A minibinder against a bacterial nuclear transport factor 2 family protein

A glycine lies exposed on a helix of the target, a bacterial protein of the nuclear transport factor 2 family. Having no side chain, it leaves a shallow patch of bare backbone, with a glutamate one turn away, an alanine and a serine on the other side, and loops nearby.

Target sequence: MNRDTWVRDLFRCVDAKDSDGWLEFLAPDACFRFGNGAVFEGKSAIREAVTGFFASISSLRHELAETWNHPGSVICRGEVTYTRLDGSTLTIPFVNVLKLDGSLIGDYLIYADTSELYSPSTG

The starting binder was a helical protein of 88 residues: QFLREATAYVKRKVRKYKRAYRRYEGKMSEEQRARFEEKLAELLAVAREFLRKASSSGGSESEARQLYAAFFAALMELAGLAQEVERQ

This is the structural model for those sequences.
């Protein structure tokens, strides 16, 4: 199986804010964690968190630099650019560790420093 | 539709974290309690402004969305703190 196509399809869903398409990659009992935040367990909790996040920003776009493929995991890194609702941008590096449960993602771990994403602007 | 769904979400999360504070305050250190109280107060203040804008017939959806983003940021910090206390 070609994991490069799979990873591109995953991030196409994320960058389109396609929560339904993105969730089809996840196991029913998946765990999701963004940075040092809370762990969300199960598709219902994950859907609520991710749709809430998508509503808080104007857009996002991932630029993939490298992907490492293993039988039970996929690790990818690159940069993500967020466009805030006021039009300003933040570009930061990211790493995703995707632990598989069969063909679906069982643990979705995002490592990125988003501490400045919601910082007050002079505006 | 955004405003209706976001309003329900904001109200639900406010109730959830008011209950979480009462449920876990006995397990909190003084520092954790101060942080939780500060973040909960921030969440409530932003929620109040969001709900006011969301119910205003003259209010801008753009302003309501920006307040929602501020609410979401505060919510995520509080969710992390609550889970930290819950699991200790």
């Amino acid at each position: 199986m070609n994991r490069d196509t799979w990873v591109r399809d995953l991030f196409r869903c994320v960058d389109a804010k396609d929560s339904d398409g993105w969730l089809e990659f996840l196991a029913p009992d998946a765990c999701f964690r963004f940075g040092n935040g809370a762990v969300f367990e199960g598709k219902s909790a994950i859907r609520e968190a991710v749709t809430g996040f998508f509503a808080s920003i104007s857009s996002l776009r991932h630029e993939l630099a490298e992907t490492w493929n293993h039988p039970g995991s996929v690790i990818c890194r690159g940069e993500v650019t967020y466009t805030r609702l006021d039009g300003s941008t933040l570009t930061i590096p990211f790493v995703n560790v995707l632990k598989l449960d069969g063909s679906l993602i069982g643990d979705y771990l995002i490592y990125a420093d988003t501490s400045e994403l919601y910082s007050p602007s002079t505006g | 539709q955004f405003l209706r769904e976001a309003t329900a979400y904001v109200k639900r999360k406010v109730r959830k974290y008011k209950r979480a504070y009462r449920r876990y305050e006995g397990k909190m250190s003084e520092e954790q309690r101060a942080r939780f109280e500060e973040k909960l107060a921030e969440l409530l203040a932003v929620a109040r402004e969001f709900l006011r804008k969301a119910s205003s017939s003259g209010g801008s959806e753009s302003e309501a969305r920006q307040l929602y983003a501020a609410f979401f940021a505060a919510l995520m910090e509080l969710a992390g703190l609550a889970q930290e206390v819950e699991r200790q």

All structures and changes in binding described here came from computational prediction, with nothing measured at the bench. The binder began with its third helix across that glycine, target Gly52, and its first helix beside target Glu48. Each design was made from the current lead, the best so far, and compared with it.

The first design was Tyr68Leu/Met76Ala. Binder Tyr68 lay against target Gly52, Ala55 and Ser56, and Met76 against target Phe40. Predicted affinity was much lower, and no reliable binding pose emerged. Both mutations shrank a side chain and probably left surface uncovered, though their effects could not be separated.

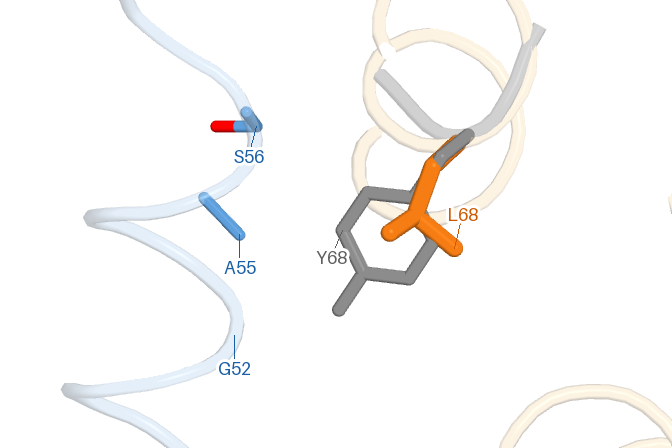
Tyr68Leu overlaid on the earlier pose by target Gly52, Ala55 and Ser56, with the old side chain gray, the new one orange and target residues blue. Only one of the repeated predictions is pictured each time, with dashes for its possible hydrogen bonds; some don't hold up in repeat predictions, and the text doesn't count them.

Next came Arg65Tyr/Gln83Arg. Binder Arg65 grazed target Ala55 and Leu85, while Gln83 rested on target Ala38 and Val39 and hydrogen bonded to the Val39 backbone. Predicted affinity fell sharply, leaving the placement uncertain. A longer, charged arginine may have been unable to reproduce that backbone bond, but the tyrosine could also have been responsible.

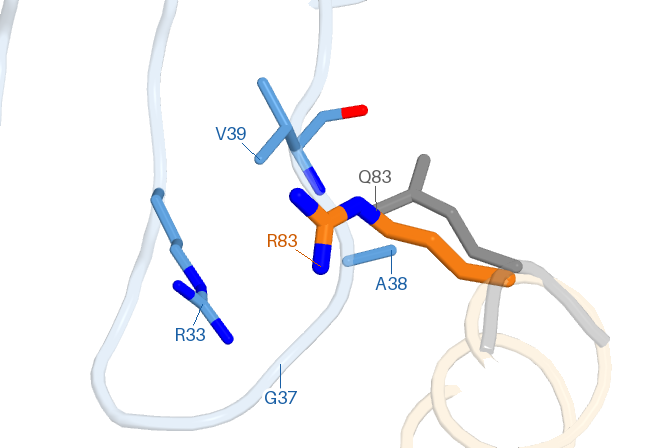
Gln83Arg overlaid on the earlier pose, near target Gly37, Ala38 and Val39.

Phe72Leu/Ala73Pro changed the middle of the third helix, where Phe72 covered target Gly52, Phe53 and Ser56 and Ala73 met target Tyr118. The result was a far lower predicted affinity, without a dependable pose. Leucine lacks the flat face that suits a glycine patch, and proline removes a helical backbone hydrogen bond, so either might have contributed.

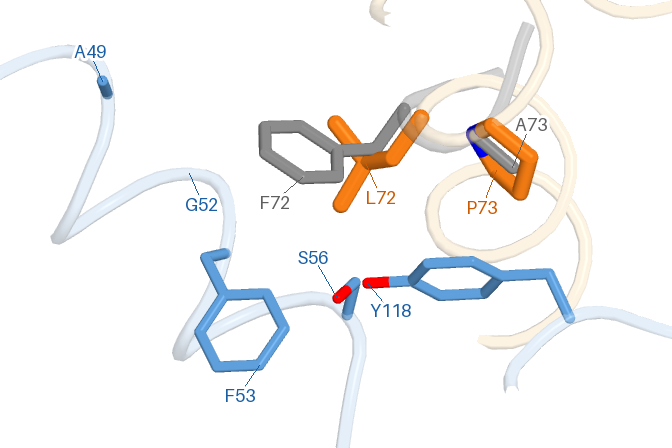
Phe72Leu/Ala73Pro overlaid on the earlier pose, facing target Gly52, Phe53, Ser56 and Tyr118.

In Tyr9Trp/Arg35Ala, the tyrosine being replaced leaned on target Glu48, and the arginine, on the second helix, had no consistent target contact. Predicted affinity was much lower. Trp9 only brushed Glu48 and Ala35 stayed out of contact, although binder Phe72 now reached target Tyr118. The looser fit at Glu48 pointed to the tryptophan, without clearing the alanine.

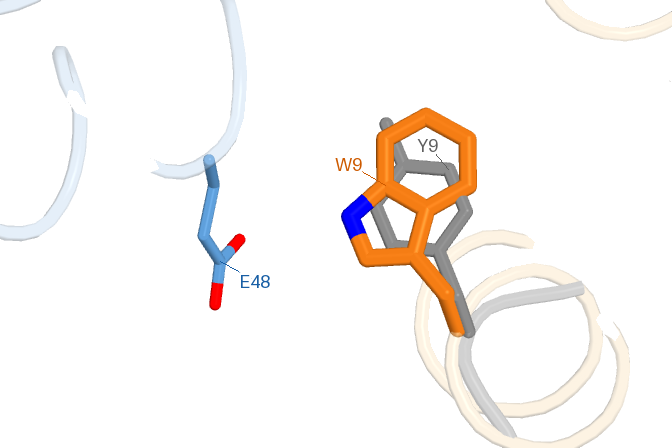
Tyr9Trp beside target Glu48.

Gly80Val altered a third-helix residue that made only glancing contact with target Ala38. Predicted affinity was higher, and this design became the current lead. Val80 settled against target Gly37, and binder Tyr68 gained a hydrogen bond to the backbone of target Gly52. The compact hydrophobic side chain probably filled a gap where binder glycine had faced the target's loop, and may have steadied the helix along the surface.

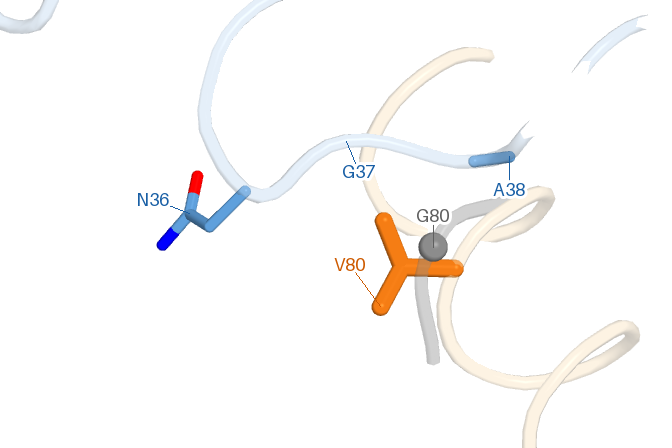
Gly80Val next to target Asn36, Gly37 and Ala38.

Ala69Ile/Arg87Ile followed. In the current lead, Ala69 sat against target Ser56 and Tyr118, and Arg87, which had initially paired with target Glu41, lay on target Val39. Predicted affinity dropped steeply, and the binder could not be placed reliably. A branched side chain may have crowded position 69, while Ile87 gave up any chance of pairing with Glu41.

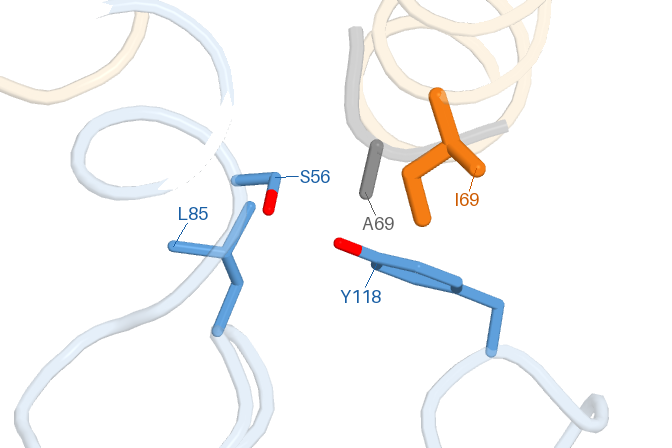
Ala69Ile among target Ser56, Leu85 and Tyr118.

Ala69Tyr changed only that alanine between target Ser56 and Tyr118. This design had a much lower predicted affinity and no settled pose. Together with the isoleucine design, it suggested that there was little room here and that a large side chain held the helix off the target.

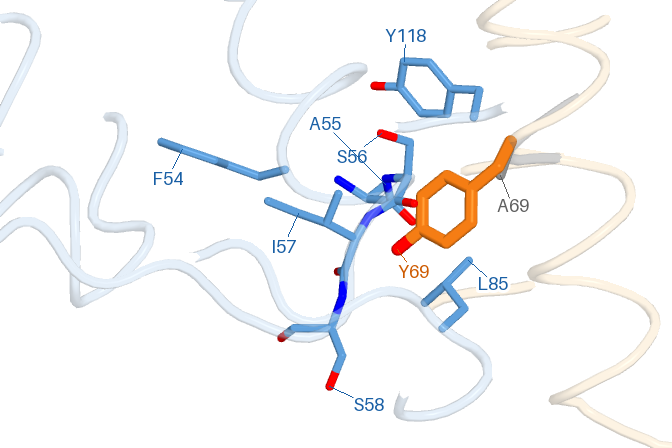
Ala69Tyr overlaid on the earlier pose, near target Ser56, Leu85 and Tyr118.

Ala73Pro was then made alone, at the binder's contact with target Tyr118. Predicted affinity was far lower, with no trustworthy pose. In this sequence the proline was enough to cause the loss, perhaps because a change in helix shape was poorly accommodated by the surrounding side chains.

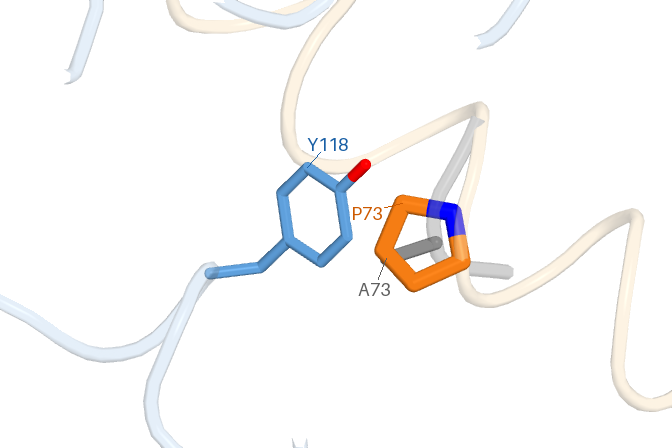
Ala73Pro beside target Tyr118.

Phe2Tyr/Phe72Met replaced a phenylalanine that skimmed target Ala55 and another that spanned target Gly52, Phe53, Ser56 and Tyr118. A large fall in predicted affinity followed, and the complex was poorly defined. Flexible methionine seemed a poor substitute for so central a ring, although the tyrosine's share was unknown.

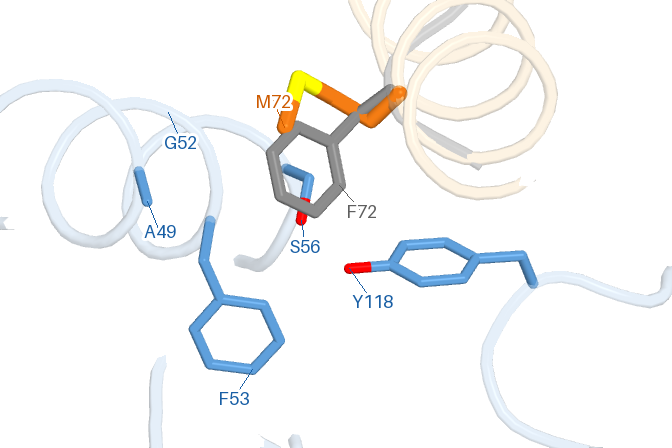
Phe72Met overlaid on the earlier pose, facing target Gly52, Phe53, Ser56 and Tyr118.

Arg65Phe put a ring where binder arginine lightly touched target Ala55 and Leu85. Predicted affinity was much lower, and no clear pose was found. Such light contacts did not explain so large a loss, but with the earlier tyrosine it hinted that this position disfavored rigid aromatic side chains.

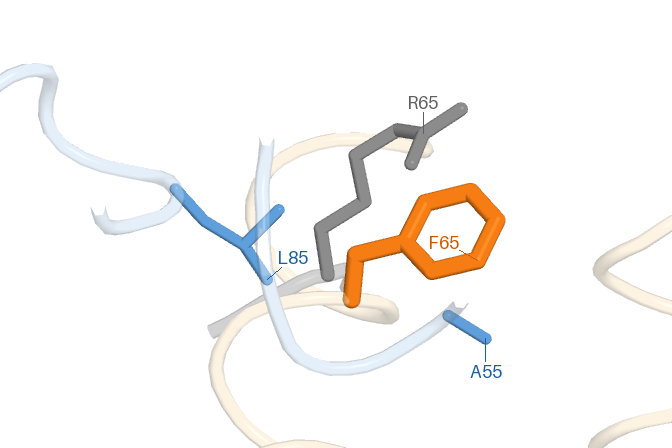
Arg65Phe near target Ala55 and Leu85.

Phe2Trp/Arg12Lys changed the first helix, where Phe2 just reached target Ala55 and Arg12 formed a salt bridge with target Glu48. Predicted affinity rose, making this the current lead, with Val80 retained. Trp2 lay against Ala55 and hydrogen bonded to its backbone, and Lys12 kept the salt bridge. Elsewhere, binder Ala69 lost its packing on target Ser56, as did Met76 on target Phe40. The indole NH, a donor that phenylalanine lacks, offered a plausible reason for the gain, but neither mutation was tested alone.

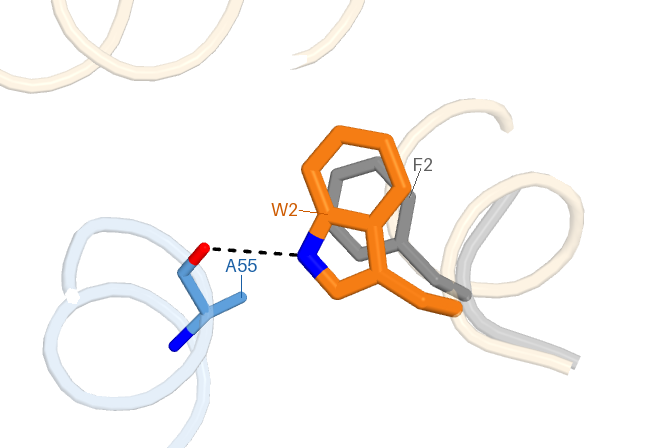
Phe2Trp beside target Ala55.

Gln66Tyr replaced a binder residue at the fringe of target Leu85 and Asp86. Predicted affinity was far lower. Tyr66 merely grazed Leu85 and no longer reached Asp86, so the ring added no useful packing. That small change in contacts did not account for the size of the drop.

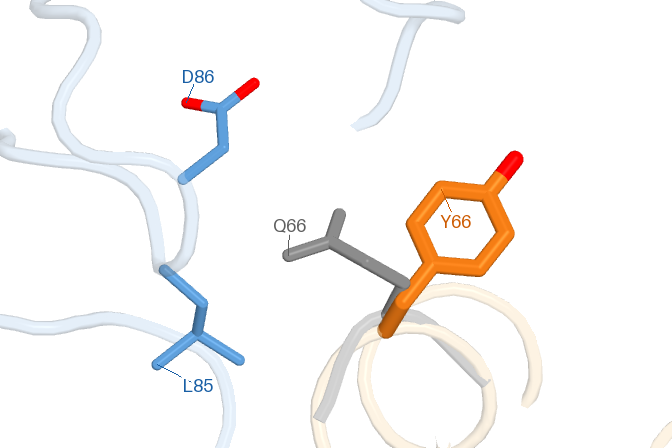
Gln66Tyr near target Leu85 and Asp86.

Arg65Gln/Ala73Pro came next, with binder Arg65 now resting on target Leu85 and Ala73 still on target Tyr118. Predicted affinity was higher, and both mutations passed into the current lead. Gln65 and Pro73 kept the same partners, so the contacts did not explain the gain. Proline had been costly on its own, but it now had Gln65, Trp2 and Lys12 for company. Its effect apparently depended on that context, and neither new mutation could be given the credit.

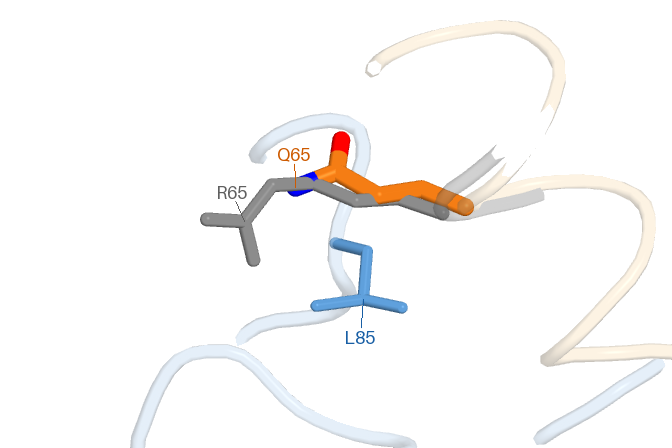
Arg65Gln beside target Leu85.

Tyr9Trp was then made by itself. By this stage binder Tyr9 hydrogen bonded to the backbone of target Glu48 and lay over target Gly52. Predicted affinity fell a long way, and the pose became uncertain. Tryptophan is bulkier and cannot put a donor where tyrosine holds its hydroxyl, which would fit both this result and its earlier loose contact with Glu48.

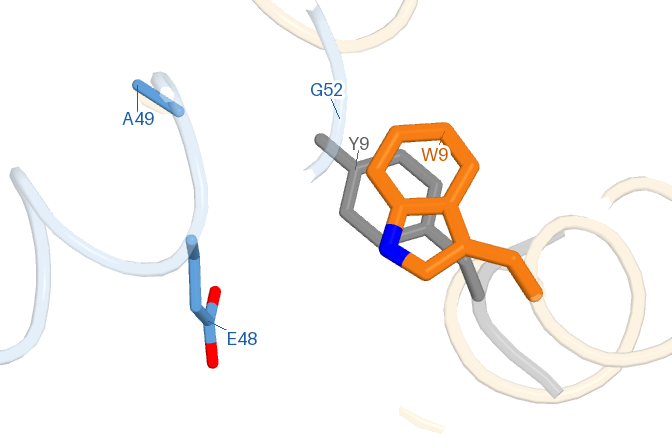
Tyr9Trp near target Glu48, Ala49 and Gly52.

Tyr9Trp/Lys12Arg combined the same change over target Glu48 and Gly52 with a return to arginine at the Lys12 salt bridge to Glu48. Predicted affinity was much lower, again with no reliable placement. Arginine did not rescue the tryptophan, and because Trp9 alone caused a large loss, this said little about lysine versus arginine.

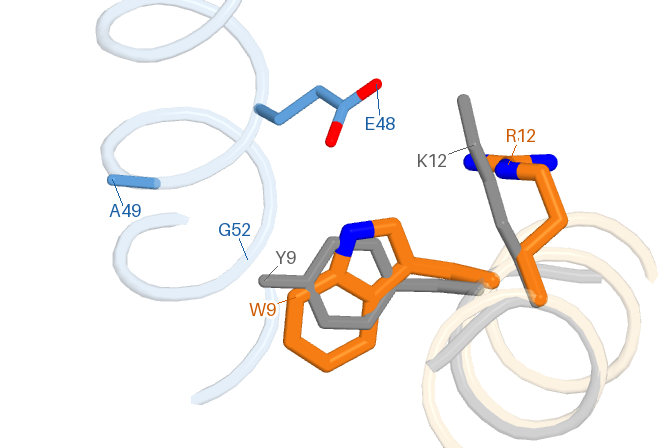
Tyr9Trp/Lys12Arg overlaid on the earlier pose, by target Glu48, Ala49 and Gly52.

Phe72Leu/Arg87Ile replaced the ring over target Gly52, Phe53, Ser56 and Tyr118, along with an arginine once more paired with target Glu41. The design showed far lower predicted affinity and no convincing pose. Losing broad packing at the center and a salt bridge at the end could each have hurt, and neither mutation was ever isolated.

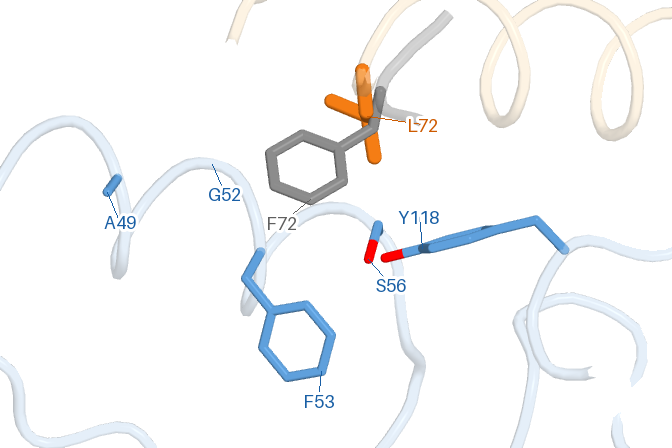
Phe72Leu facing target Gly52, Phe53, Ser56 and Tyr118.

In Lys13Glu/Gln83Leu, the lysine had formed a salt bridge with target Glu48, and the glutamine had lain on target Ala38 and Val39, bonded to the Val39 backbone. Predicted affinity was sharply lower, and the binder's position was unresolved. Glu13 would be expected to repel Glu48, and a leucine side chain cannot hydrogen bond, so both were plausible causes.

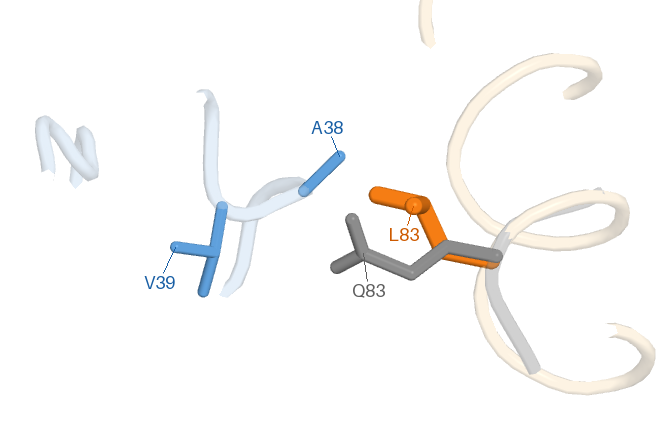
Gln83Leu overlaid on the earlier pose, beside target Ala38 and Val39.

Tyr68Lys/Met76Ile changed a tyrosine that bonded to the backbone of target Gly52 and covered target Ala55 and Ser56, and a methionine now scarcely touching target Phe40. Predicted affinity was much lower, with no dependable pose. Tyr68 had more contact to lose, and a flexible, charged lysine would cover that patch poorly, though the isoleucine may also have mattered.

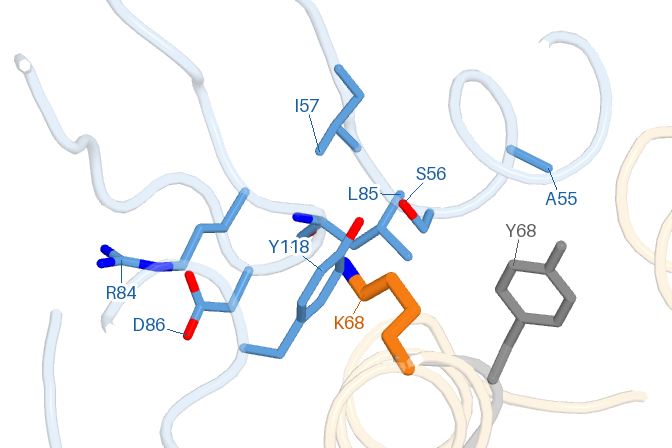
Tyr68Lys overlaid on the earlier pose, near target Ala55, Ser56 and Leu85.

The best design overall was the lead that emerged from Arg65Gln/Ala73Pro, differing from the start by Phe2Trp/Arg12Lys/Arg65Gln/Ala73Pro/Gly80Val. Its predicted affinity was far higher than the starting binder's, and its interface was modelled with confidence.

Its sequence: QWLREATAYVKKKVRKYKRAYRRYEGKMSEEQRARFEEKLAELLAVAREFLRKASSSGGSESEAQQLYAAFFPALMELAVLAQEVERQ

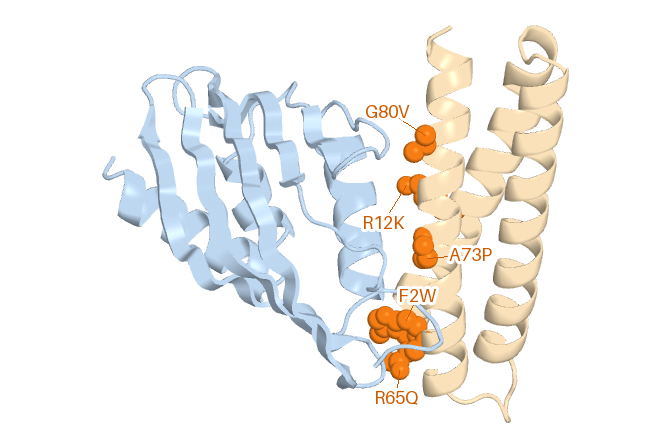
The final complex, with the target pale blue, the binder pale orange and side chains that differ from the start as orange spheres.

The predictions favored a binder that covered the target helix around Gly52 with aromatic rings and hydrogen bonded to its backbone. Binder Phe72 spanned target Gly52, Phe53, Ser56 and Tyr118, while Tyr9, Tyr68 and Trp2 bonded to the backbones of target Glu48, Gly52 and Ala55, respectively. Along the target loop, they favored a compact valine at binder position 80 against Gly37 and Ala38, and glutamine at 83 to bond to the Val39 backbone. Positive side chains at binder positions 12 and 13 suited target Glu48, as did arginine at 87 for Glu41. Gln65 against target Leu85 and Pro73 against Tyr118 were favored as a pair in the later sequence, which was no general endorsement of proline.

The clearest things to avoid, on these predictions, were tryptophan at binder position 9, a large side chain at 69, and aromatic rings at 65 or 66. Designs that gave up the rings at 68 or 72, the glutamine at 83, or the positive charge at 13 or 87 also had much lower predicted affinity, although each carried a second mutation that may have shared the blame.